Nanobody design against an MmcQ/YjbR family DNA-binding protein

The target is an MmcQ/YjbR family DNA-binding protein from Weiservirinae.

Target sequence: MSSFTANDRVAQTILDQIGVPTLMRLGAHKVTRYLDAVTFNVKLAMPGQSRGRIMLAKVTLTPADTYNVSIGYLQRKTLDWVSLTDAEGVYVDSMVEIFRRHAKLA

Starting nanobody, numbered sequentially along the chain: QVQLQESGGGLVQAGGSLRLSCAASGITPDPDIEAWYRQTPGKQRERIAIILFGTYISYVDSVKGRFTISRDDAKNTMYLQMNSLIPEDTAVYYCNLRINKGGETEDFWGRGTQVTVSS

Every structure here is computed, and every binding outcome is a prediction drawn from those structures, not a measurement.

Trial 1. The binder's Tyr56, in CDR2, hydrogen-bonds to target Thr39 and rests against target Leu56. Relative to the starting design, would Tyr56Ile be expected to raise or lower binding? Prediction: Neither; binding likely stays about the same. Isoleucine loses the hydrogen bond and only grazes target Leu56, while binder Leu52 slips off target Leu74. Tyrosine's contacts therefore seem dispensable in this design, but the starting sequence remains the current lead.

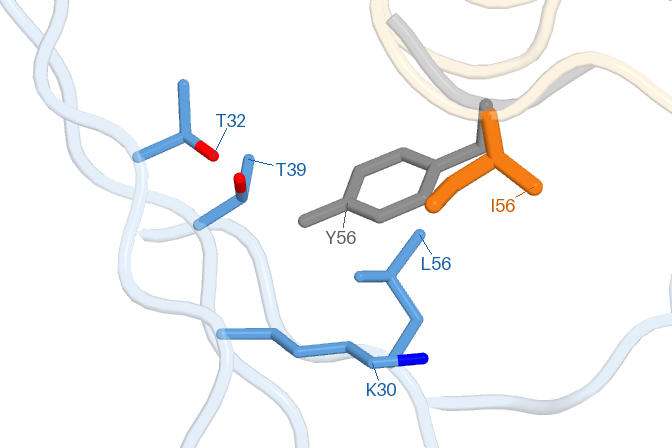
Tyr56Ile near target Thr39 and Leu56, with the old side chain gray, the new one orange and target residues blue. Here and below, any dashes link polar atoms that lie close in one sampled model; the discussion ignores those that don't recur across predictions.

Trial 2. Binder Leu52, also in CDR2, nestles against the target's Leu56, Leu74 and Trp81. Is the binder predicted to bind better with Leu52Glu? Prediction: No, worse. No reliable pose emerges, probably because a carboxylate gives up water on this hydrophobic patch and gets little in return.

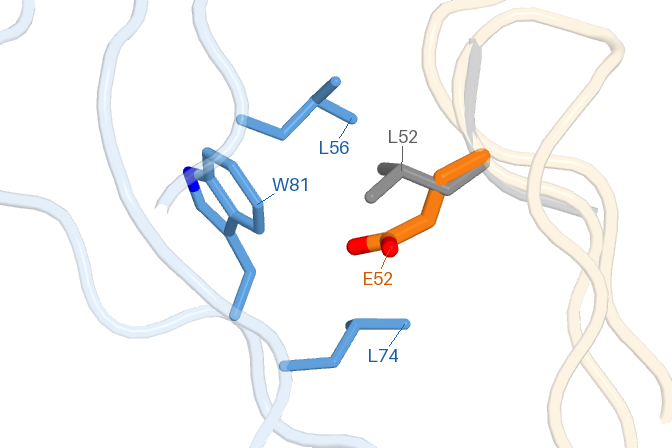
Leu52Glu, overlaid on the earlier design's pose, with target Leu56, Leu74 and Trp81.

Trial 3. Binder Tyr59, in CDR2, only brushes target Leu79. With Tyr59Asp, would the modelled complex be more or less stable? Prediction: Less stable. The binder's placement becomes uncertain. So faint a contact hardly explains this; tyrosine may help support the nanobody's own structure.

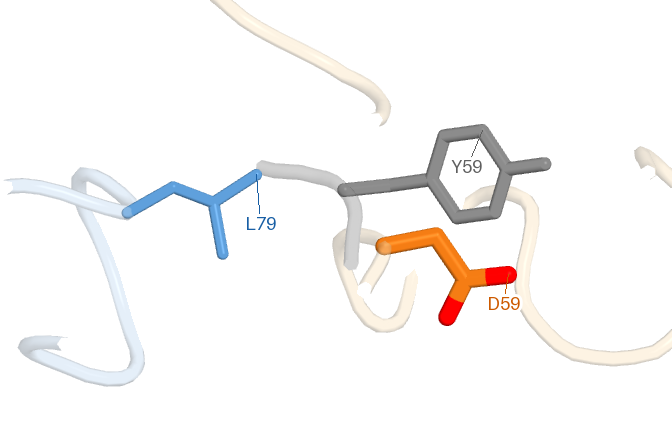
Tyr59Asp beside target Leu79.

Trial 4. Binder Leu52 and Tyr56 both lean on target Leu56. In CDR3, Asn100 hydrogen-bonds to target Glu88, which Glu104 skims. Do Leu52Gln, Tyr56Trp, Asn100Phe and Glu104Val together improve predicted binding? Prediction: No, it binds worse. There is no dependable pose. Polar glutamine on the hydrophobic patch is a plausible cause, but four simultaneous mutations leave the blame unassigned.

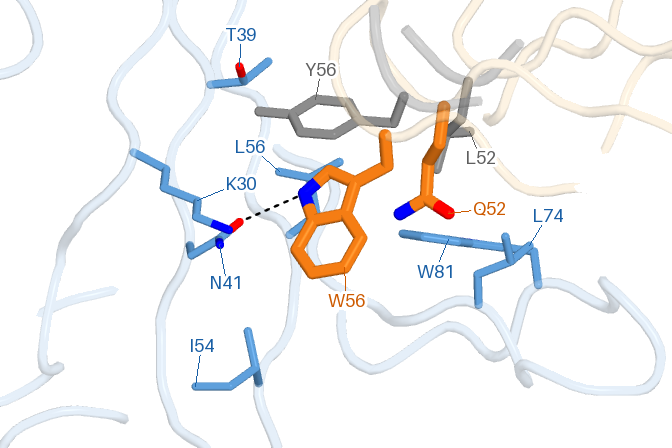
Tyr56Trp and Leu52Gln with target Thr39, Leu56, Leu74 and Trp81.

Trial 5. Binder Phe53, in CDR2, lies against target Leu56, Lys58 and Trp81, and its backbone hydrogen-bonds to target Tyr34. Does the Phe53Leu variant gain or lose predicted affinity? Prediction: It loses affinity. The complex no longer takes a clear shape. Leucine is still hydrophobic, so the site seems to need the ring's broad, flat surface as well.

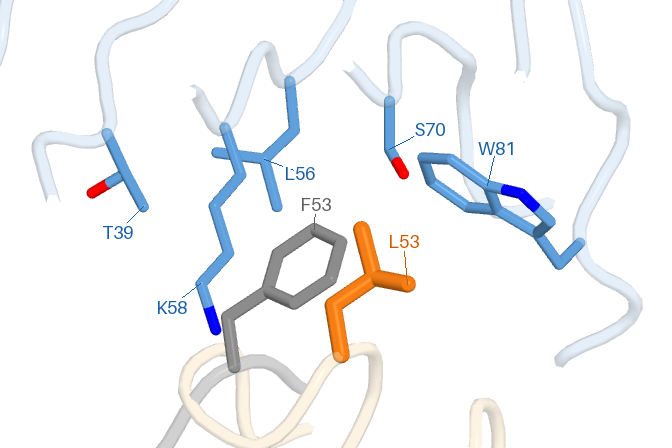
Phe53Leu among target Thr39, Leu56, Lys58 and Trp81.

Trial 6. Binder Phe53 again has its ring between target Leu56, Lys58 and Trp81. Does computed binding rise after Phe53Arg? Prediction: No, it falls. No convincing pose is found. Arginine has a flat end, but its positive charge probably sits poorly beside target Lys58 and the nonpolar side chains around it.

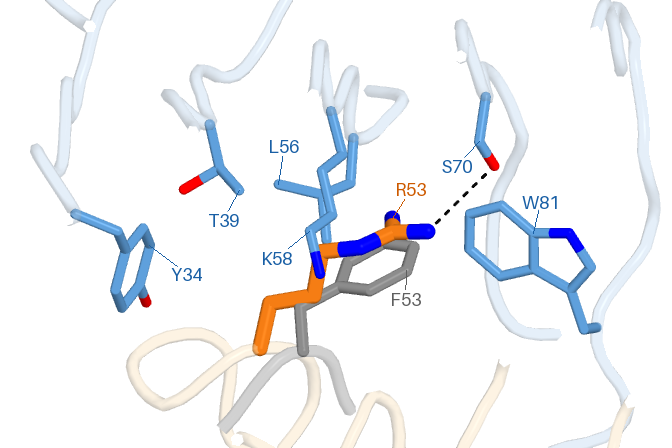
Phe53Arg with target Tyr34, Leu56, Lys58 and Trp81.

Trial 7. Binder Glu104, in CDR3, makes glancing contact with target Glu88. Relative to the current lead, would Glu104Lys be expected to raise or lower binding? Prediction: Raise it, and by a lot. Lysine also just grazes Glu88, so no new bond explains the gain. Exchanging repulsion for attraction near the target's acidic Asp86 and Glu88 is the likely reason, since charges act without touching. This variant becomes the current lead.

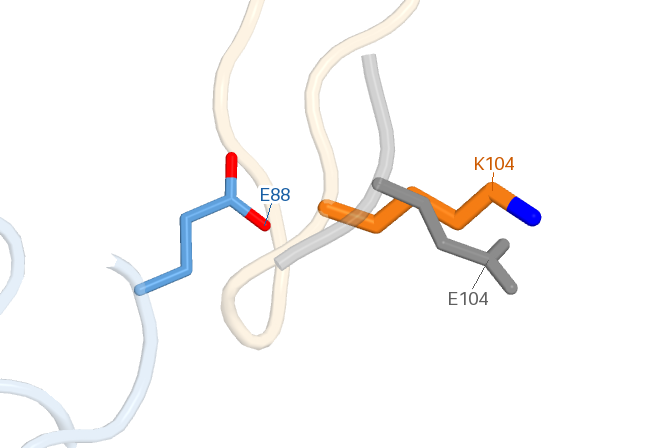
Glu104Lys near target Glu88.

Trial 8. In the current lead, binder Leu52 and Phe53 cover target Leu56 and Trp81, Tyr56 hydrogen-bonds to target Thr39 and the Lys30 backbone, and Gly103 in CDR3 skims target Glu88. Is predicted binding better with Leu52Gly, Phe53Tyr, Tyr56Phe and Gly103Ser? Prediction: No, much worse. The binder has no settled position. Glycine removes a central hydrophobic side chain and phenylalanine lacks Tyr56's hydroxyl, though neither effect is isolated.

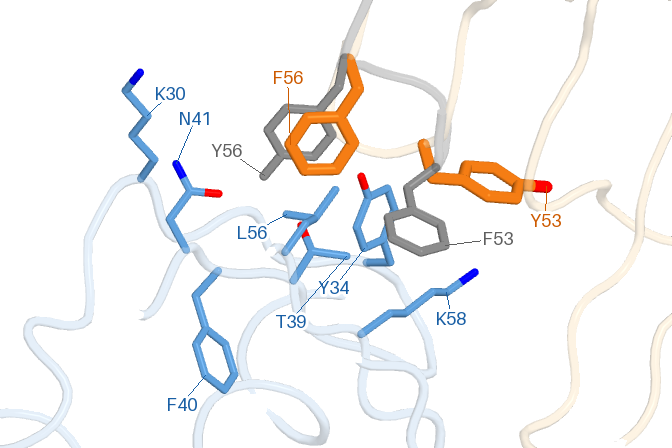
Phe53Tyr and Tyr56Phe, overlaid on the earlier design's pose, with target Lys30, Tyr34, Thr39, Leu56 and Lys58.

Trial 9. Binder Leu52 sits among target Leu56, Leu74 and Trp81. If Leu52Phe went into the current lead, would the modelled complex be more or less stable? Prediction: Far less stable. No trustworthy pose results. Being hydrophobic is apparently not enough here, and a rigid ring may fit poorly where branched leucine fits well.

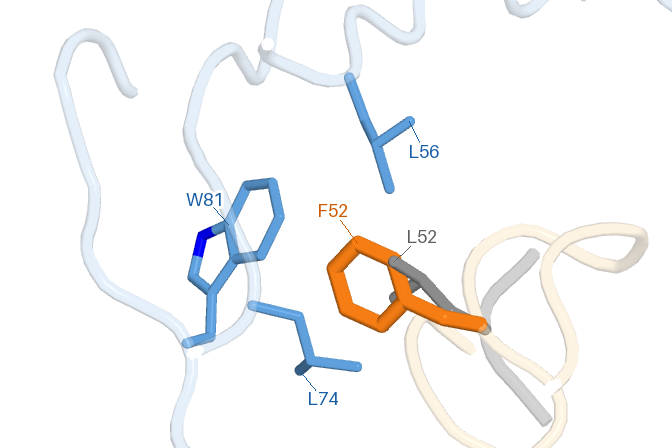
Leu52Phe with target Leu56, Leu74 and Trp81.

Trial 10. Binder Thr55, in CDR2, hydrogen-bonds to target Tyr34, while Gly103 lightly meets target Glu88. Do Thr55Phe and Gly103Asp make predicted binding better? Prediction: No, it binds much worse. The pose is unresolved. Phenylalanine cannot make a side-chain hydrogen bond like threonine's, and aspartate brings negative charge toward Glu88; either or both could be responsible.

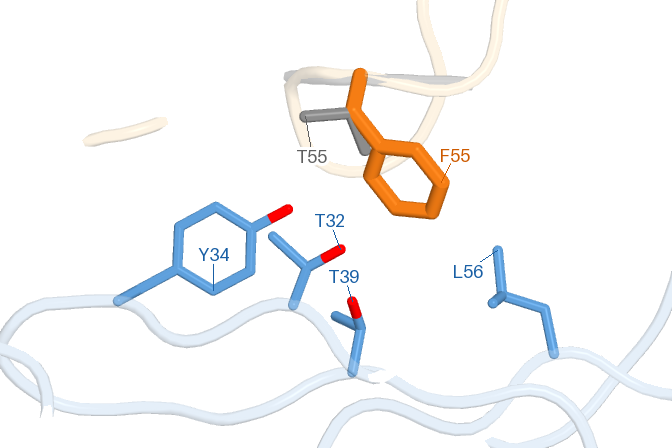
Thr55Phe, overlaid on the earlier design's pose, with target Thr32, Tyr34, Thr39 and Leu56.

Trial 11. Binder Phe53 and Tyr56 both press on target Thr39 and Leu56, with Phe53 also reaching target Lys58 and Trp81. Does the variant with Phe53Thr and Tyr56Met gain or lose predicted affinity? Prediction: It loses a great deal. No firm pose remains. Two rings go at once, and the earlier single mutations make Phe53 the likelier source of the loss.

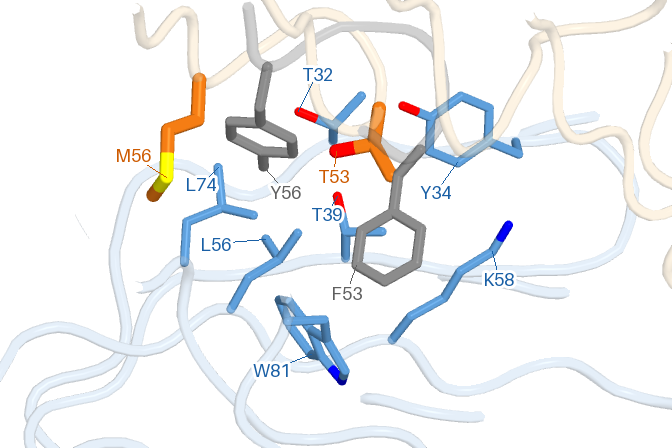
Phe53Thr and Tyr56Met with target Tyr34, Thr39, Leu56, Lys58 and Trp81.

Trial 12. Binder Gly54, in CDR2, has no consistent target contact, and Asn100 now only brushes target Glu88. Does computed binding rise after Gly54Arg and Asn100Lys? Prediction: Yes, it rises. Lys100 forms salt bridges with target Asp86 and Glu88, rests against Glu88 and hydrogen-bonds to target Ser70, while Arg54 grazes target Tyr34. The contacts point toward lysine's charge pairing, although the two mutations are not separated. Both carry into the current lead.

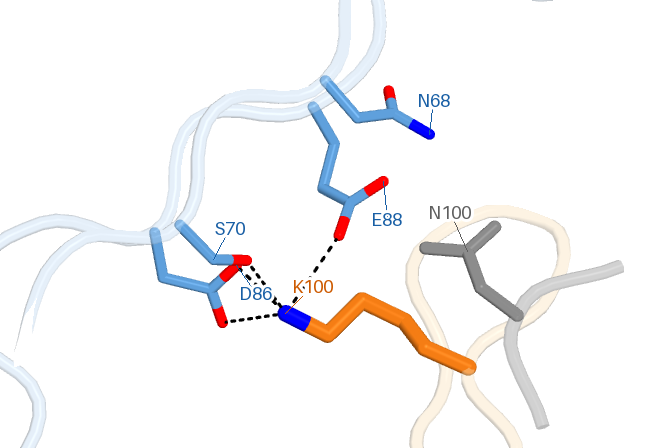
Asn100Lys with target Ser70, Asp86 and Glu88.

Trial 13. In this updated lead, binder Leu52 still contacts target Leu56, Leu74 and Trp81. Would Leu52Phe be expected to raise or lower binding here? Prediction: Lower it, sharply. This time phenylalanine reaches all three residues. Binder Asp30 even gains a salt bridge with target Lys58, and the backbone of binder Gly102 gains a hydrogen bond to target Glu88. These contacts do not explain the loss, but a second setback suggests that the ring's shape suits the site poorly.

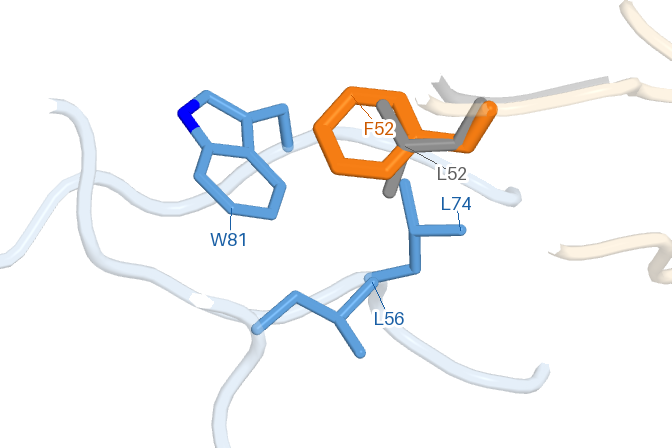
Leu52Phe against target Leu56, Leu74 and Trp81.

Trial 14. Binder Ile50, in CDR2, rests on target Leu74 and Leu79. Is the binder predicted to bind better with Ile50Tyr? Prediction: No, far worse. Its placement becomes unreliable. A long ring with a polar tip probably cannot reproduce isoleucine's compact fit against the two leucines.

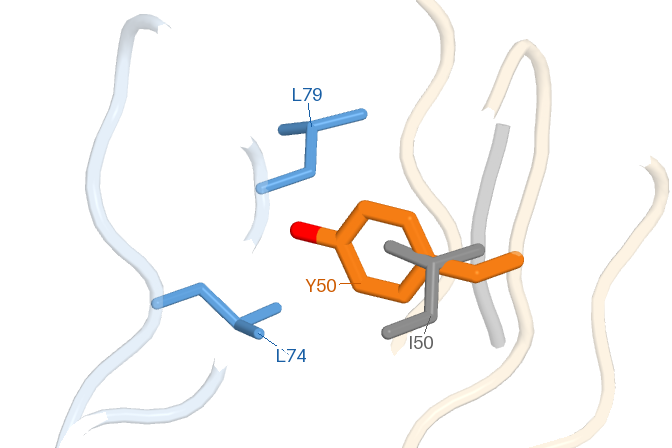
Ile50Tyr beside target Leu74 and Leu79.

Trial 15. Binder Ile33, in CDR1, grazes target Trp81. In CDR2, Ile50 lies on target Leu74 and Leu79, Ser58 skims the same pair, and Tyr56 contacts target Thr39 and Leu56. With Ile33Lys, Ile50Lys, Tyr56Gly and Ser58Ala, would the modelled complex be more or less stable? Prediction: Much less stable. No clear pose survives. Two charges arrive beside hydrophobic residues and a ring disappears, so several causes are plausible.

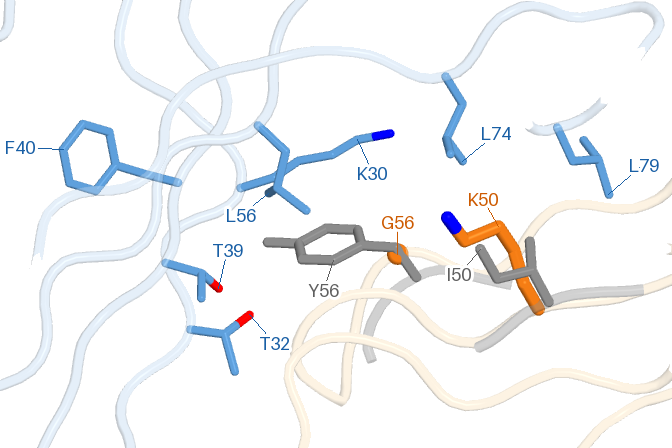
Ile50Lys and Tyr56Gly with target Thr39, Leu56, Leu74 and Leu79.

Trial 16. Binder Ile50 and Leu52 together cover target Leu56, Leu74, Leu79 and Trp81. Binder Thr55 touches target Thr32 and hydrogen-bonds to Tyr34, while binder Tyr56 hydrogen-bonds to target Thr39. Do Ile50Asn, Leu52Asn, Thr55Asp and Tyr56Met improve predicted binding? Prediction: No, binding drops steeply. The pose is again uncertain. Asparagine is near leucine in size but polar, so the two amides probably weaken the hydrophobic core, though the other mutations may contribute.

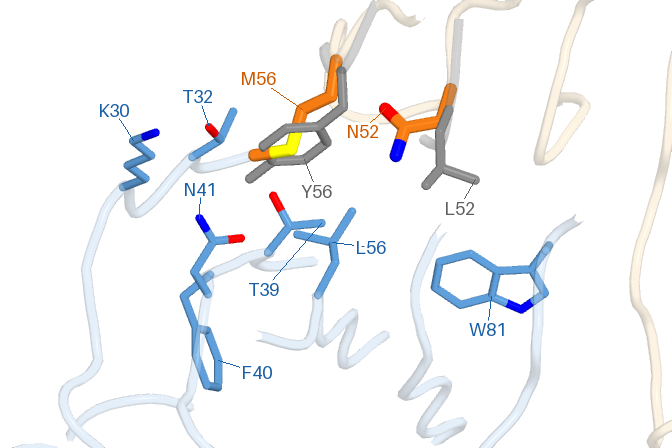
Tyr56Met and Leu52Asn, overlaid on the earlier design's pose, with target Thr32, Thr39, Leu56 and Trp81.

Trial 17. Binder Thr55 contacts target Thr32 and Tyr34. In CDR3, Lys100 pairs with target Asp86 and Glu88, Lys101 has no lasting contact, and Gly103 grazes Glu88. Does the variant with Thr55His, Lys100Asn, Lys101Leu and Gly103Arg gain or lose predicted affinity? Prediction: It gains a great deal. Leu101 settles onto target Trp81, and the Arg103 backbone hydrogen-bonds to Glu88. His55 keeps the Thr32 contact but not the Tyr34 hydrogen bond, and the restored Asn100 only brushes Glu88. Extra hydrophobic cover, with positive charge still near the acidic residues, may outweigh the lost salt bridges, but no single mutation can be credited. All four enter the current lead.

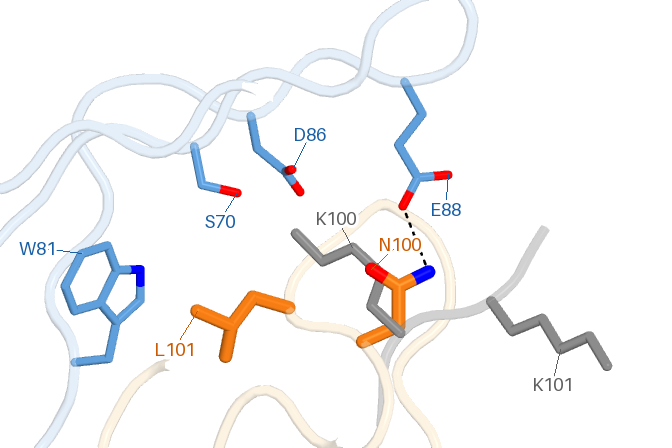
Lys100Asn and Lys101Leu with target Ser70, Trp81, Asp86 and Glu88.

Trial 18. Binder Phe53 touches target Thr39, Leu56, Lys58 and Trp81, and Tyr56 hydrogen-bonds to target Thr32 and Thr39. Binder Ser58 skims target Leu74 and Leu79, and Tyr59 skims Leu79. Does computed binding rise after Phe53Tyr, Tyr56Leu, Ser58Tyr and Tyr59Phe? Prediction: No, it falls a long way. Tyr53 loses Trp81, and binder Leu56 keeps only its contact with target Leu56. Tyr58 now leans on Leu74 and Leu79, while Phe59 still just grazes Leu79. Elsewhere, binder His55 gains hydrogen bonds to target Thr32 and Tyr34, the Arg103 backbone switches from target Glu88 to Asp86, and binder Asp61 loses its salt bridge with target Arg76. The new contacts seem not to compensate for those lost, though the mutations' separate effects are unknown.

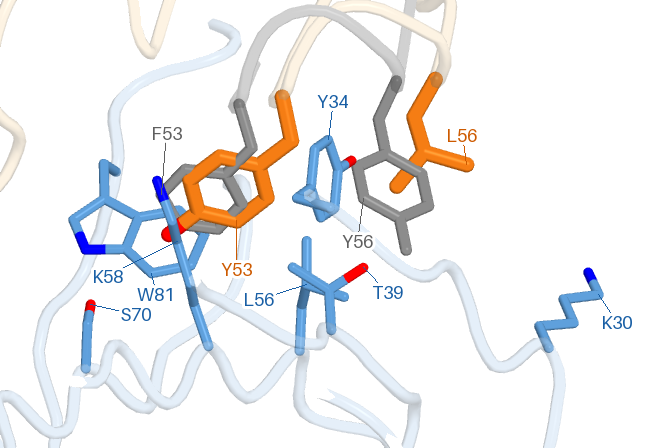
Phe53Tyr and Tyr56Leu with target Tyr34, Thr39, Leu56, Lys58 and Trp81.

Trial 19. Binder Ile50 still sits against target Leu74 and Leu79. Relative to the current lead, would Ile50His be expected to raise or lower binding? Prediction: Lower it considerably. No reliable pose is found. As with tyrosine, a flat, partly polar ring seems a poor substitute for a branched hydrocarbon.

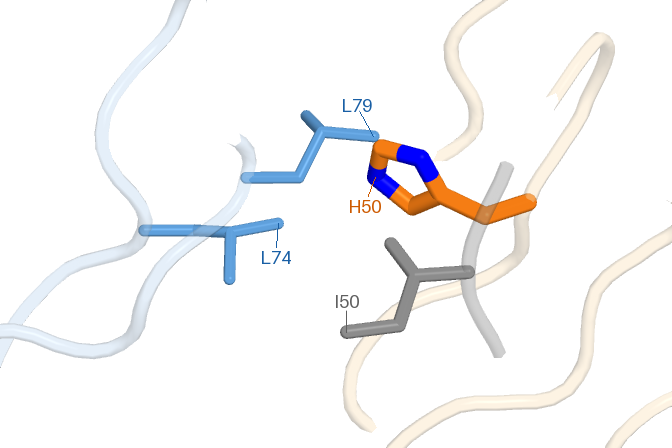
Ile50His beside target Leu74 and Leu79.

The best design overall comes from trial 17. It differs from the start by Gly54Arg, Thr55His, Lys101Leu, Gly103Arg and Glu104Lys, with position 100 back to asparagine. Its interface is modelled with confidence, and it is predicted to bind far better than the starting nanobody.

Final sequence: QVQLQESGGGLVQAGGSLRLSCAASGITPDPDIEAWYRQTPGKQRERIAIILFRHYISYVDSVKGRFTISRDDAKNTMYLQMNSLIPEDTAVYYCNLRINLGRKTEDFWGRGTQVTVSS

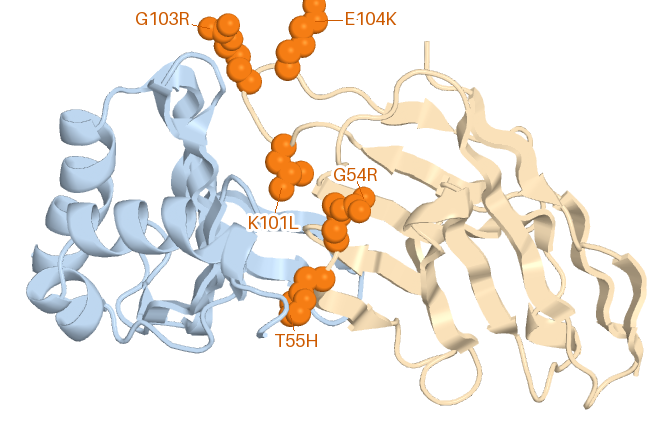
The whole final complex, with the target pale blue, the binder pale orange and side chains that differ from the start as orange spheres.

The predictions favor a closely fitted hydrophobic core over the target's Leu56, Leu74, Leu79 and Trp81. The binder supplies it with branched side chains at Ile50 and Leu52 and a nonpolar ring at Phe53, extended by Val60 and Leu101. Around that core, binder Tyr56 hydrogen-bonds to target Thr32 and Thr39, although isoleucine is tolerated there in the starting design, and binder His55 rests on Thr32. Binder Asp32 and Asp61 pair with target Lys58 and Arg76, and binder Arg47 holds the Leu79 backbone; these three are never varied.

The predictions also favor positive charge in CDR3, facing target Asp86 and Glu88. Lys104 is the one gain isolated by a single mutation, while lysine at 100 and arginine at 103 each appear in an improving combination. They disfavor polar, charged or ring-shaped replacements at binder positions 50 and 52, any tested substitute for Phe53, aspartate at 59 and, probably, acidic side chains near target Glu88.